# Editing an antibody against a GIY-YIG domain-containing protein

The target is a GIY-YIG domain-containing protein.

Target sequence: MYYVYVLKNIRDDFYIGYTKNVERRLAEHQNQEDKSYKIVYYEVYAFEKDARNRERRFKYYGSAWRALKKRFTA

Starting antibody Fv, numbered sequentially along each chain: VH: EVQLVESGGGLVQPGGSLRLSCAASGYNFLLRSINWVRQAPGKGLEWVGRILPVIGIPQYSGKFKGRFTISADTSKNTAYLQMNSLRAEDTAVYYCARLKVLELPDPPVWGQGTLVTVSS VL: DIQMTQSPSSLSASVGDRVTITCRSSQSVIDDKGNNYLEWYQQKPGKAPKLLIYKASSLESGVPSRFSGSGSGTDFTLTISSLQPEDFATYYCFQDEDDPWTFGQGTKVEIK

Folding the sequences together gives this model.
Amino acid sequence: MYYVYVLKNIRDDFYIGYTKNVERRLAEHQNQEDKSYKIVYYEVYAFEKDARNRERRFKYYGSAWRALKKRFTA
Amino acid sequence: EVQLVESGGGLVQPGGSLRLSCAASGYNFLLRSINWVRQAPGKGLEWVGRILPVIGIPQYSGKFKGRFTISADTSKNTAYLQMNSLRAEDTAVYYCARLKVLELPDPPVWGQGTLVTVSS
Amino acid sequence: DIQMTQSPSSLSASVGDRVTITCRSSQSVIDDKGNNYLEWYQQKPGKAPKLLIYKASSLESGVPSRFSGSGSGTDFTLTISSLQPEDFATYYCFQDEDDPWTFGQGTKVEIK
Repeated sequence: MYYVYVLKNIRDDFYIGYTKNVERRLAEHQNQEDKSYKIVYYEVYAFEKDARNRERRFKYYGSAWRALKKRFTA
Repeated sequence: EVQLVESGGGLVQPGGSLRLSCAASGYNFLLRSINWVRQAPGKGLEWVGRILPVIGIPQYSGKFKGRFTISADTSKNTAYLQMNSLRAEDTAVYYCARLKVLELPDPPVWGQGTLVTVSS
Repeated sequence: DIQMTQSPSSLSASVGDRVTITCRSSQSVIDDKGNNYLEWYQQKPGKAPKLLIYKASSLESGVPSRFSGSGSGTDFTLTISSLQPEDFATYYCFQDEDDPWTFGQGTKVEIK
């Protein structure tokens, strides 16, 4: 399975990523960047191409990301 | 101290079911996967699958797909392995483990194992 | 699936010998950043496995320095430079680069 995930740290910085192993990827962000990162959202896809396309839409098409981001600020 | 303790092993007839438990303590259960690894008598280690409790979606070796189900109860810090349609070849010691994450310094932790015997 | 093939399946050795065990994966276990997701475990009868080596060549804390790992991609080696009495055990390689995660079949190291 293939994951698109969103992290948020204590300063409200967001990170959007793709992985096939969430445990490993979260540990990378926490160990190398900021211990306060938490998973606030994820989607699961059966096929890598669908997950990669979704990640790209969040990263490069601001309306998709802005719509999703509103769900975390309430 | 980090501990994993398996339970629920025993003798079962072919076609039967068992549920194994893995009680975890001493670390943040939500953020680390529980892996199930089995070993038939005199045989090698075999990865069955894992679950990351915060995600709650298990992954399996294809060999066990449809017969085994991994779940986690975050209120009890416990993972489960539900085994259905058991066969003689499922006879093994079943371990739960918090395996090494290469990006973290903490060591892997294994339970003591629980024996499942499938025999008529 | 990534299949892990160890060689030899068993060996006999004496205390003080240099022991070499190989592991070959059917596909590369390197990620996009160049990390080898290859581990070596030691297991004694009736006990859970013990991690020796991670990332192909990194020694786990508390593991004696006579254990070393080498290799990259698909071909990996565990070396015990001077075999000790406590090293008679079964050794497994393990990949966690891609699902399903897989062990090698094991290499039993026995006293000669």

All structures here are computed, and each edit's effect is inferred from the predicted interface rather than measured.

## 1. Heavy-chain I55L

Heavy-chain Ile55, in CDR-H2, rests against target Val22, Ile39 and Tyr42, with a backbone hydrogen bond to Tyr42. Changing it to leucine leaves predicted binding about the same, so the baseline stays. Leucine keeps these contacts and adds target Tyr3, suggesting that this hydrophobic patch accepts either shape.

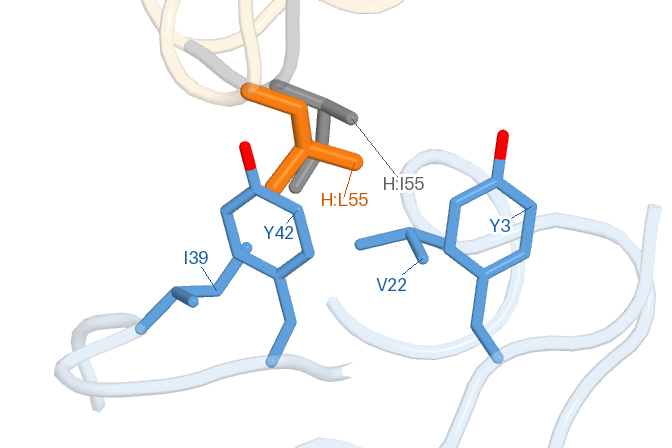
Heavy-chain I55L, with the old side chain in gray, the new one in orange, and target Tyr3, Val22, Ile39 and Tyr42 in blue. Here and below, any dashes link polar atoms that lie close in one sampled model; only those that persist from model to model count as bonds in the text.

## 2. Light-chain K33R

This edit puts arginine in place of light-chain Lys33, a CDR-L1 residue that forms a salt bridge with target Glu28 near the positive target Arg25. The variant ranks level with the baseline and is set aside. Arginine preserves both the attraction and the likely repulsion, which may explain the tie.

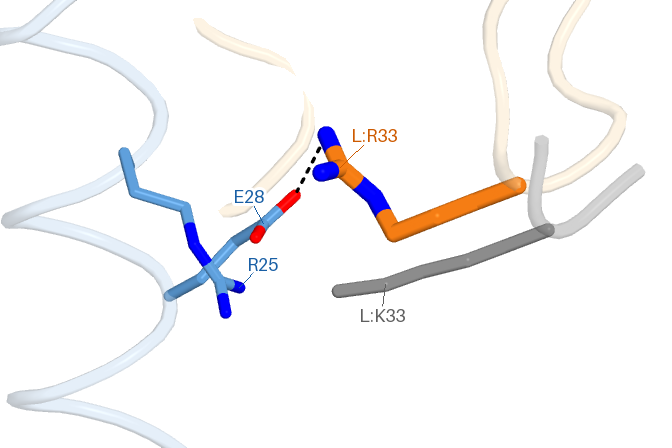
Light-chain K33R beside target Arg25 and Glu28.

## 3. Heavy-chain L104Y

Heavy-chain Leu104, in CDR-H3, touches target Ala27. With tyrosine there, computed binding holds steady, and the edit is not kept. Tyrosine retains the contact and hydrogen-bonds to target Gln30, but that bond may merely replace one with water.

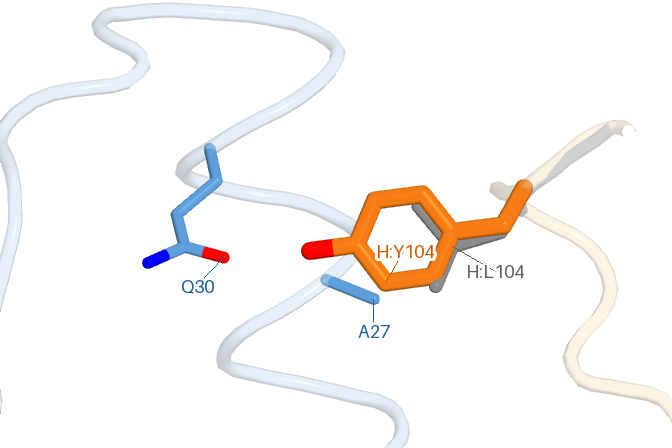
Heavy-chain L104Y with target Ala27 and Gln30.

## 4. Heavy-chain E103K and light-chain E97D

Heavy-chain Glu103, in CDR-H3, becomes lysine, while light-chain Glu97, in CDR-L3, becomes aspartate. Glu103 lies against target Arg24, Ala27 and the similarly charged Glu28, with a backbone hydrogen bond to target Asn31. Glu97 holds target Lys20 through a salt bridge and a backbone hydrogen bond.

Together the edits make little predicted difference, and neither is adopted. Asp97 keeps both links. Lys103 touches only target Ala27 and Glu28, and light-chain Lys33 loses its salt bridge to the latter. Those losses may cancel any benefit of reversing the charge, though the two edits' effects cannot be separated.

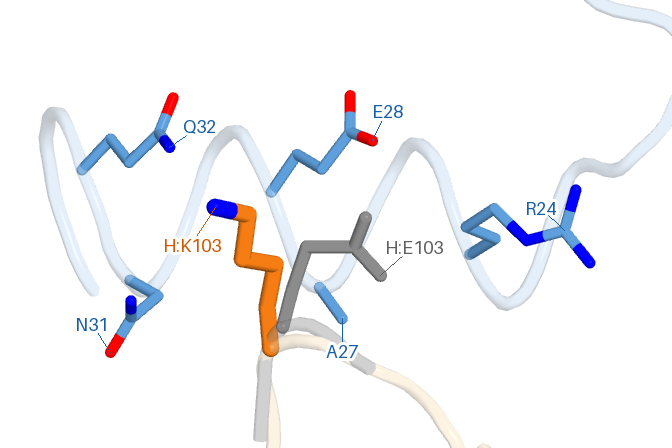
Heavy-chain E103K among target Arg24, Ala27, Glu28, Asn31 and Gln32.

## 5. Light-chain W101E

Light-chain Trp101, in CDR-L3, only grazes target Asn21. Replacing it with glutamate is predicted to impair binding, so tryptophan stays. The variant cannot be placed reliably on the target. So faint a contact does not explain this, but the large ring may support the neighboring antibody loops.

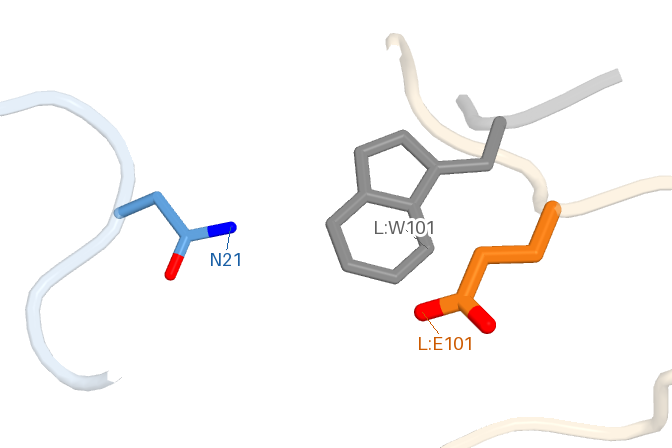
Light-chain W101E near target Asn21.

## 6. Heavy-chain Q59K

Heavy-chain Gln59, in CDR-H2, contacts target Met1 and hydrogen-bonds to target Tyr3. The lysine variant ranks worse and is dropped. Its position on the target is uncertain, so new contacts cannot be read. A neutral amide, able to both donate and accept hydrogen bonds, may suit this fairly nonpolar spot better than a charge.

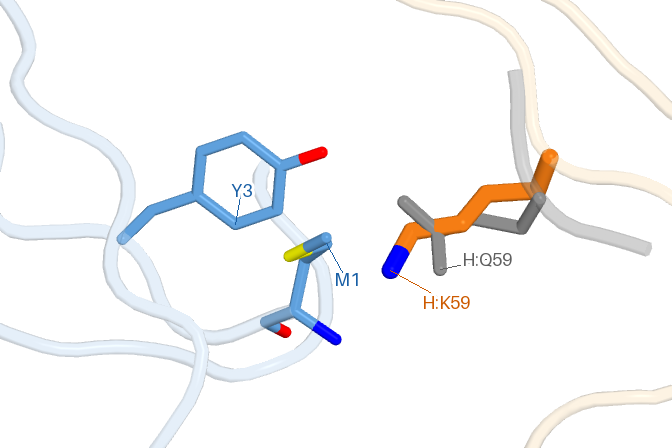
Heavy-chain Q59K with target Met1 and Tyr3.

## 7. Heavy-chain L52K

Heavy-chain Leu52, in CDR-H2, sits against target Val22 and Glu23. When it becomes lysine, computed binding goes down sharply, and the baseline stands. No dependable arrangement of the complex emerges. Although Glu23 offers an opposite charge, the site probably needs close nonpolar packing, and burying a charged group is costly.

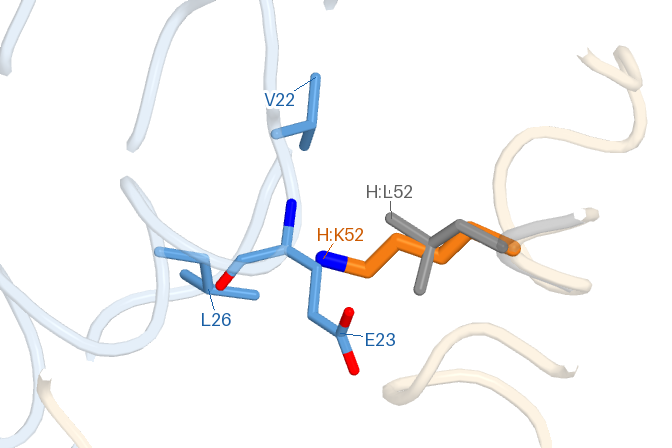
Heavy-chain L52K laid onto the baseline's pose, with target Val22, Glu23 and Leu26.

## 8. Heavy-chain I57L

Leucine replaces heavy-chain Ile57, which meets target Tyr42 and Val44 from CDR-H2. The ranking hardly moves, so isoleucine remains. Leucine touches only Val44, suggesting that this position's contact with Tyr42 is dispensable.

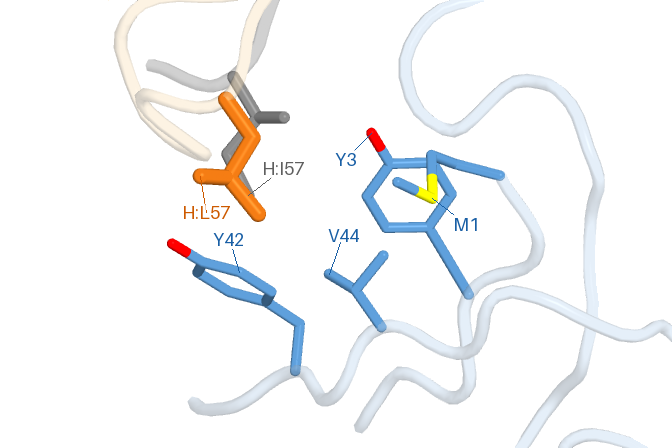
Heavy-chain I57L near target Met1, Tyr3, Tyr42 and Val44.

## 9. Heavy-chain E103D

Heavy-chain Glu103, which contacts target Arg24, Ala27, Glu28 and Asn31, is shortened by one carbon to aspartate. This is predicted to improve binding, and the variant becomes the baseline.

Asp103 gives up target Arg24 and Ala27, settles against Asn31 while keeping the backbone hydrogen bond, and gains a hydrogen bond to target Gln32. It remains near Glu28, so the gain likely reflects a better fit to these polar residues more than relief from repulsion.

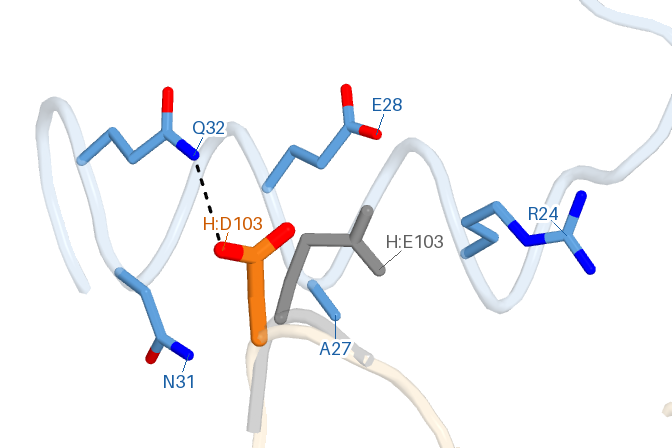
Heavy-chain E103D among target Arg24, Ala27, Glu28, Asn31 and Gln32.

## 10. Heavy-chain S33A and R50K

Heavy-chain Ser33, in CDR-H1, becomes alanine, and heavy-chain Arg50, in CDR-H2, becomes lysine. The serine makes side-chain and backbone hydrogen bonds to target Glu23, while the arginine just brushes target Lys20. Computed binding goes up, and both edits are carried forward.

Ala33 keeps only the backbone bond, and Lys50 has no consistent partner on the target. The contacts do not account for the gain, and neither edit can be credited alone.

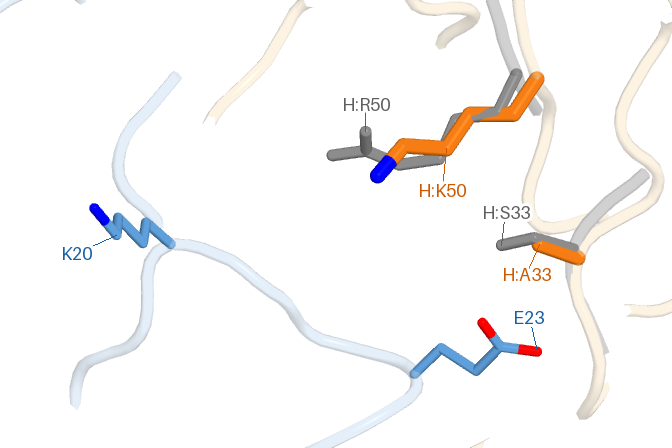
Heavy-chain S33A and R50K with target Lys20 and Glu23.

## 11. Heavy-chain I55L

In the current baseline, heavy-chain Ile55 touches target Tyr3, Val22 and Tyr42, with a backbone hydrogen bond to Tyr42. Leucine again ranks about the same and is not kept. This time it loses Tyr3 and retains the rest. Since neither gaining nor losing that contact shifts the ranking, it probably contributes little.

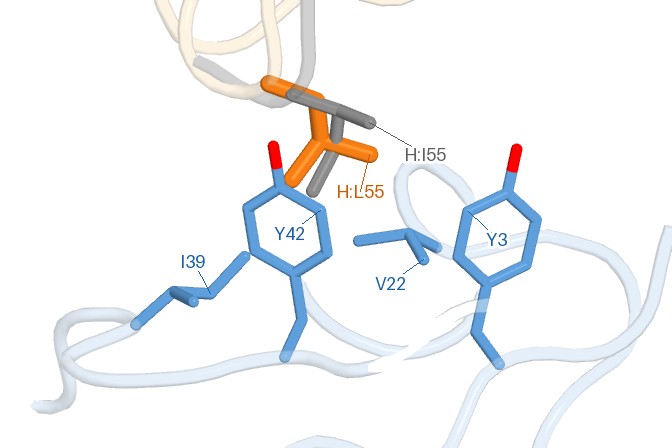
Heavy-chain I55L beside target Tyr3, Val22, Ile39 and Tyr42.

## 12. Light-chain D96Y

Light-chain Asp96, in CDR-L3, now engages target Arg24 through a salt bridge and a backbone hydrogen bond. Tyrosine here is predicted to weaken binding, so aspartate stays. The ring makes only glancing contact with Arg24, and losing both polar links is the likely cost.

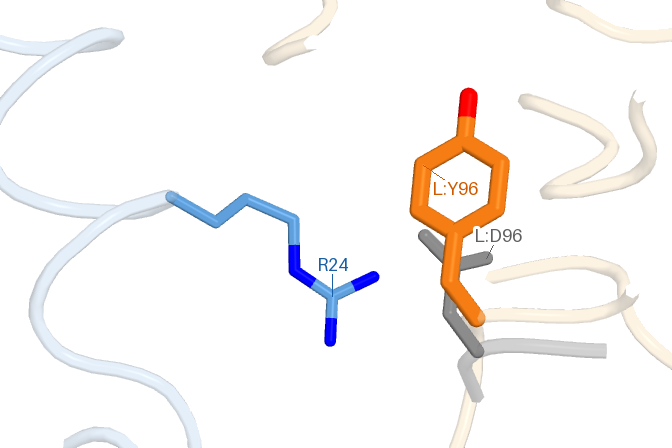
Light-chain D96Y with target Arg24.

## 13. Light-chain D98N

Light-chain Asp98, in CDR-L3, forms a salt bridge with target Lys20. Swapping it for its neutral counterpart, asparagine, gives a variant that ranks better and becomes the baseline.

Asn98 hydrogen-bonds to Lys20, while light-chain Glu97 gains a backbone hydrogen bond to that lysine and a salt bridge with target Arg24. Heavy-chain Leu102 also takes over from Leu104 against target Ala27. Removing one charge from a run of acidic residues may let the loop present the others more favorably.

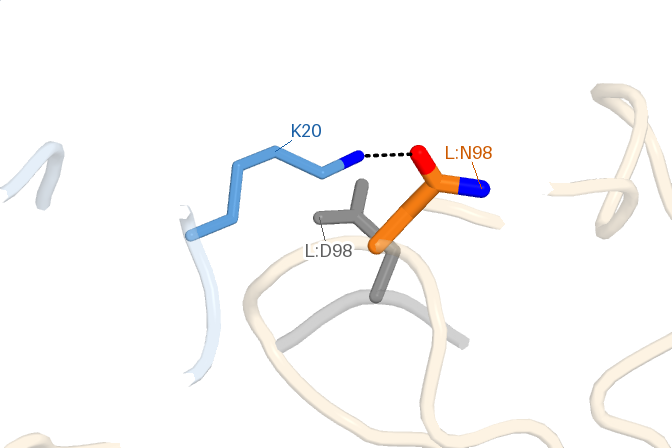
Light-chain D98N beside target Lys20.

## 14. Heavy-chain L31E

Heavy-chain Leu31, in CDR-H1, makes marginal contact with target Glu23, Leu26 and Gln30. Glutamate in its place is predicted to strengthen binding, and the edit joins the baseline.

Glu31 lies against target Leu26, hydrogen-bonds to Gln30 and forms a salt bridge with target Lys38. It seems to suit this mixed surface because its carbon stem can meet the leucine while its charged tip reaches polar partners.

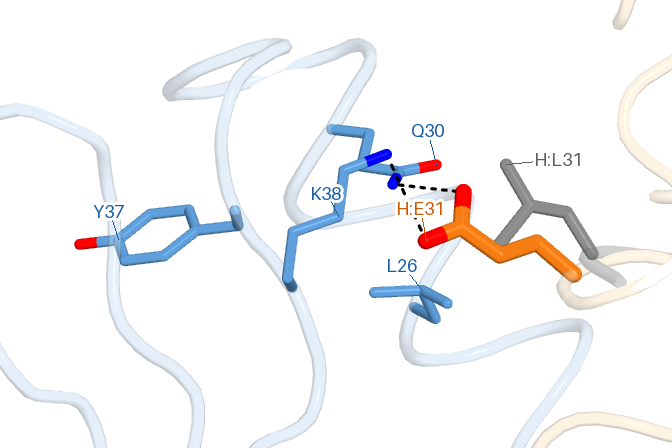
Heavy-chain L31E with target Leu26, Gln30, Tyr37 and Lys38.

## 15. Heavy-chain L52Y

Tyrosine replaces heavy-chain Leu52, which still sits against target Val22 and Glu23. The variant ranks far worse and is discarded.

Tyr52 touches the same residues, but heavy-chain Glu31 loses target Leu26 and Gln30, and heavy-chain Arg32 loses its packing against Glu23. Heavy-chain Leu104 regains target Ala27, and heavy-chain Asp103 comes up against the similarly charged target Glu28. The bulkier ring probably shifts how the antibody sits. Together with the lysine result, this suggests a site sensitive to both size and charge.

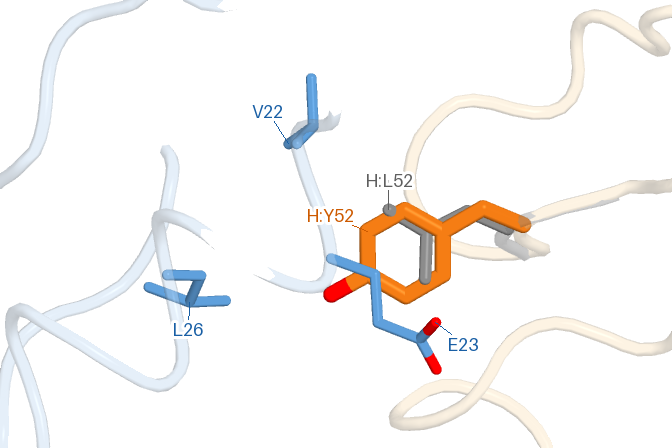
Heavy-chain L52Y with target Val22, Glu23 and Leu26.

## What this target wants

The best design carries heavy-chain L31E, S33A, R50K and E103D, plus light-chain D98N. It ranks far better than the start, and its interface is predicted with confidence.

Final sequence: VH: EVQLVESGGGLVQPGGSLRLSCAASGYNFLERAINWVRQAPGKGLEWVGKILPVIGIPQYSGKFKGRFTISADTSKNTAYLQMNSLRAEDTAVYYCARLKVLDLPDPPVWGQGTLVTVSS VL: DIQMTQSPSSLSASVGDRVTITCRSSQSVIDDKGNNYLEWYQQKPGKAPKLLIYKASSLESGVPSRFSGSGSGTDFTLTISSLQPEDFATYYCFQDENDPWTFGQGTKVEIK

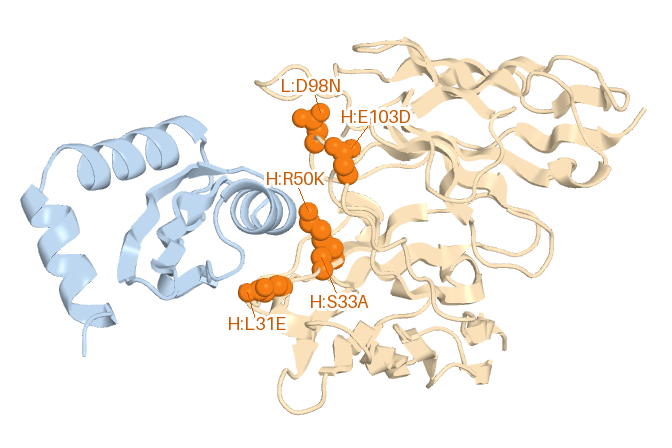
The final complex, with the target in pale blue, the antibody in pale orange and the changed side chains as orange spheres.

The predictions favor aliphatic side chains over target Val22, Tyr42 and Val44. Heavy-chain position 52 does best with leucine among the residues tried, whereas positions 55 and 57 accept isoleucine or leucine.

Around that patch, they favor matching charges and hydrogen bonds. Heavy-chain Glu31 reaches target Gln30 and Lys38, while heavy-chain Arg32 and the backbone of Ala33 hold target Glu23. Light-chain Glu97 pairs with target Lys20 and Arg24, preferably with a neutral asparagine beside it, and either lysine or arginine at light-chain position 33 pairs with target Glu28. Aspartate outranks glutamate at heavy-chain position 103, although its contacts do not persist in the final model.

The predictions argue most strongly against lysine or tyrosine at heavy-chain position 52. They also disfavor lysine for heavy-chain Gln59, tyrosine for light-chain Asp96, and glutamate for light-chain Trp101, even though that tryptophan scarcely meets the target.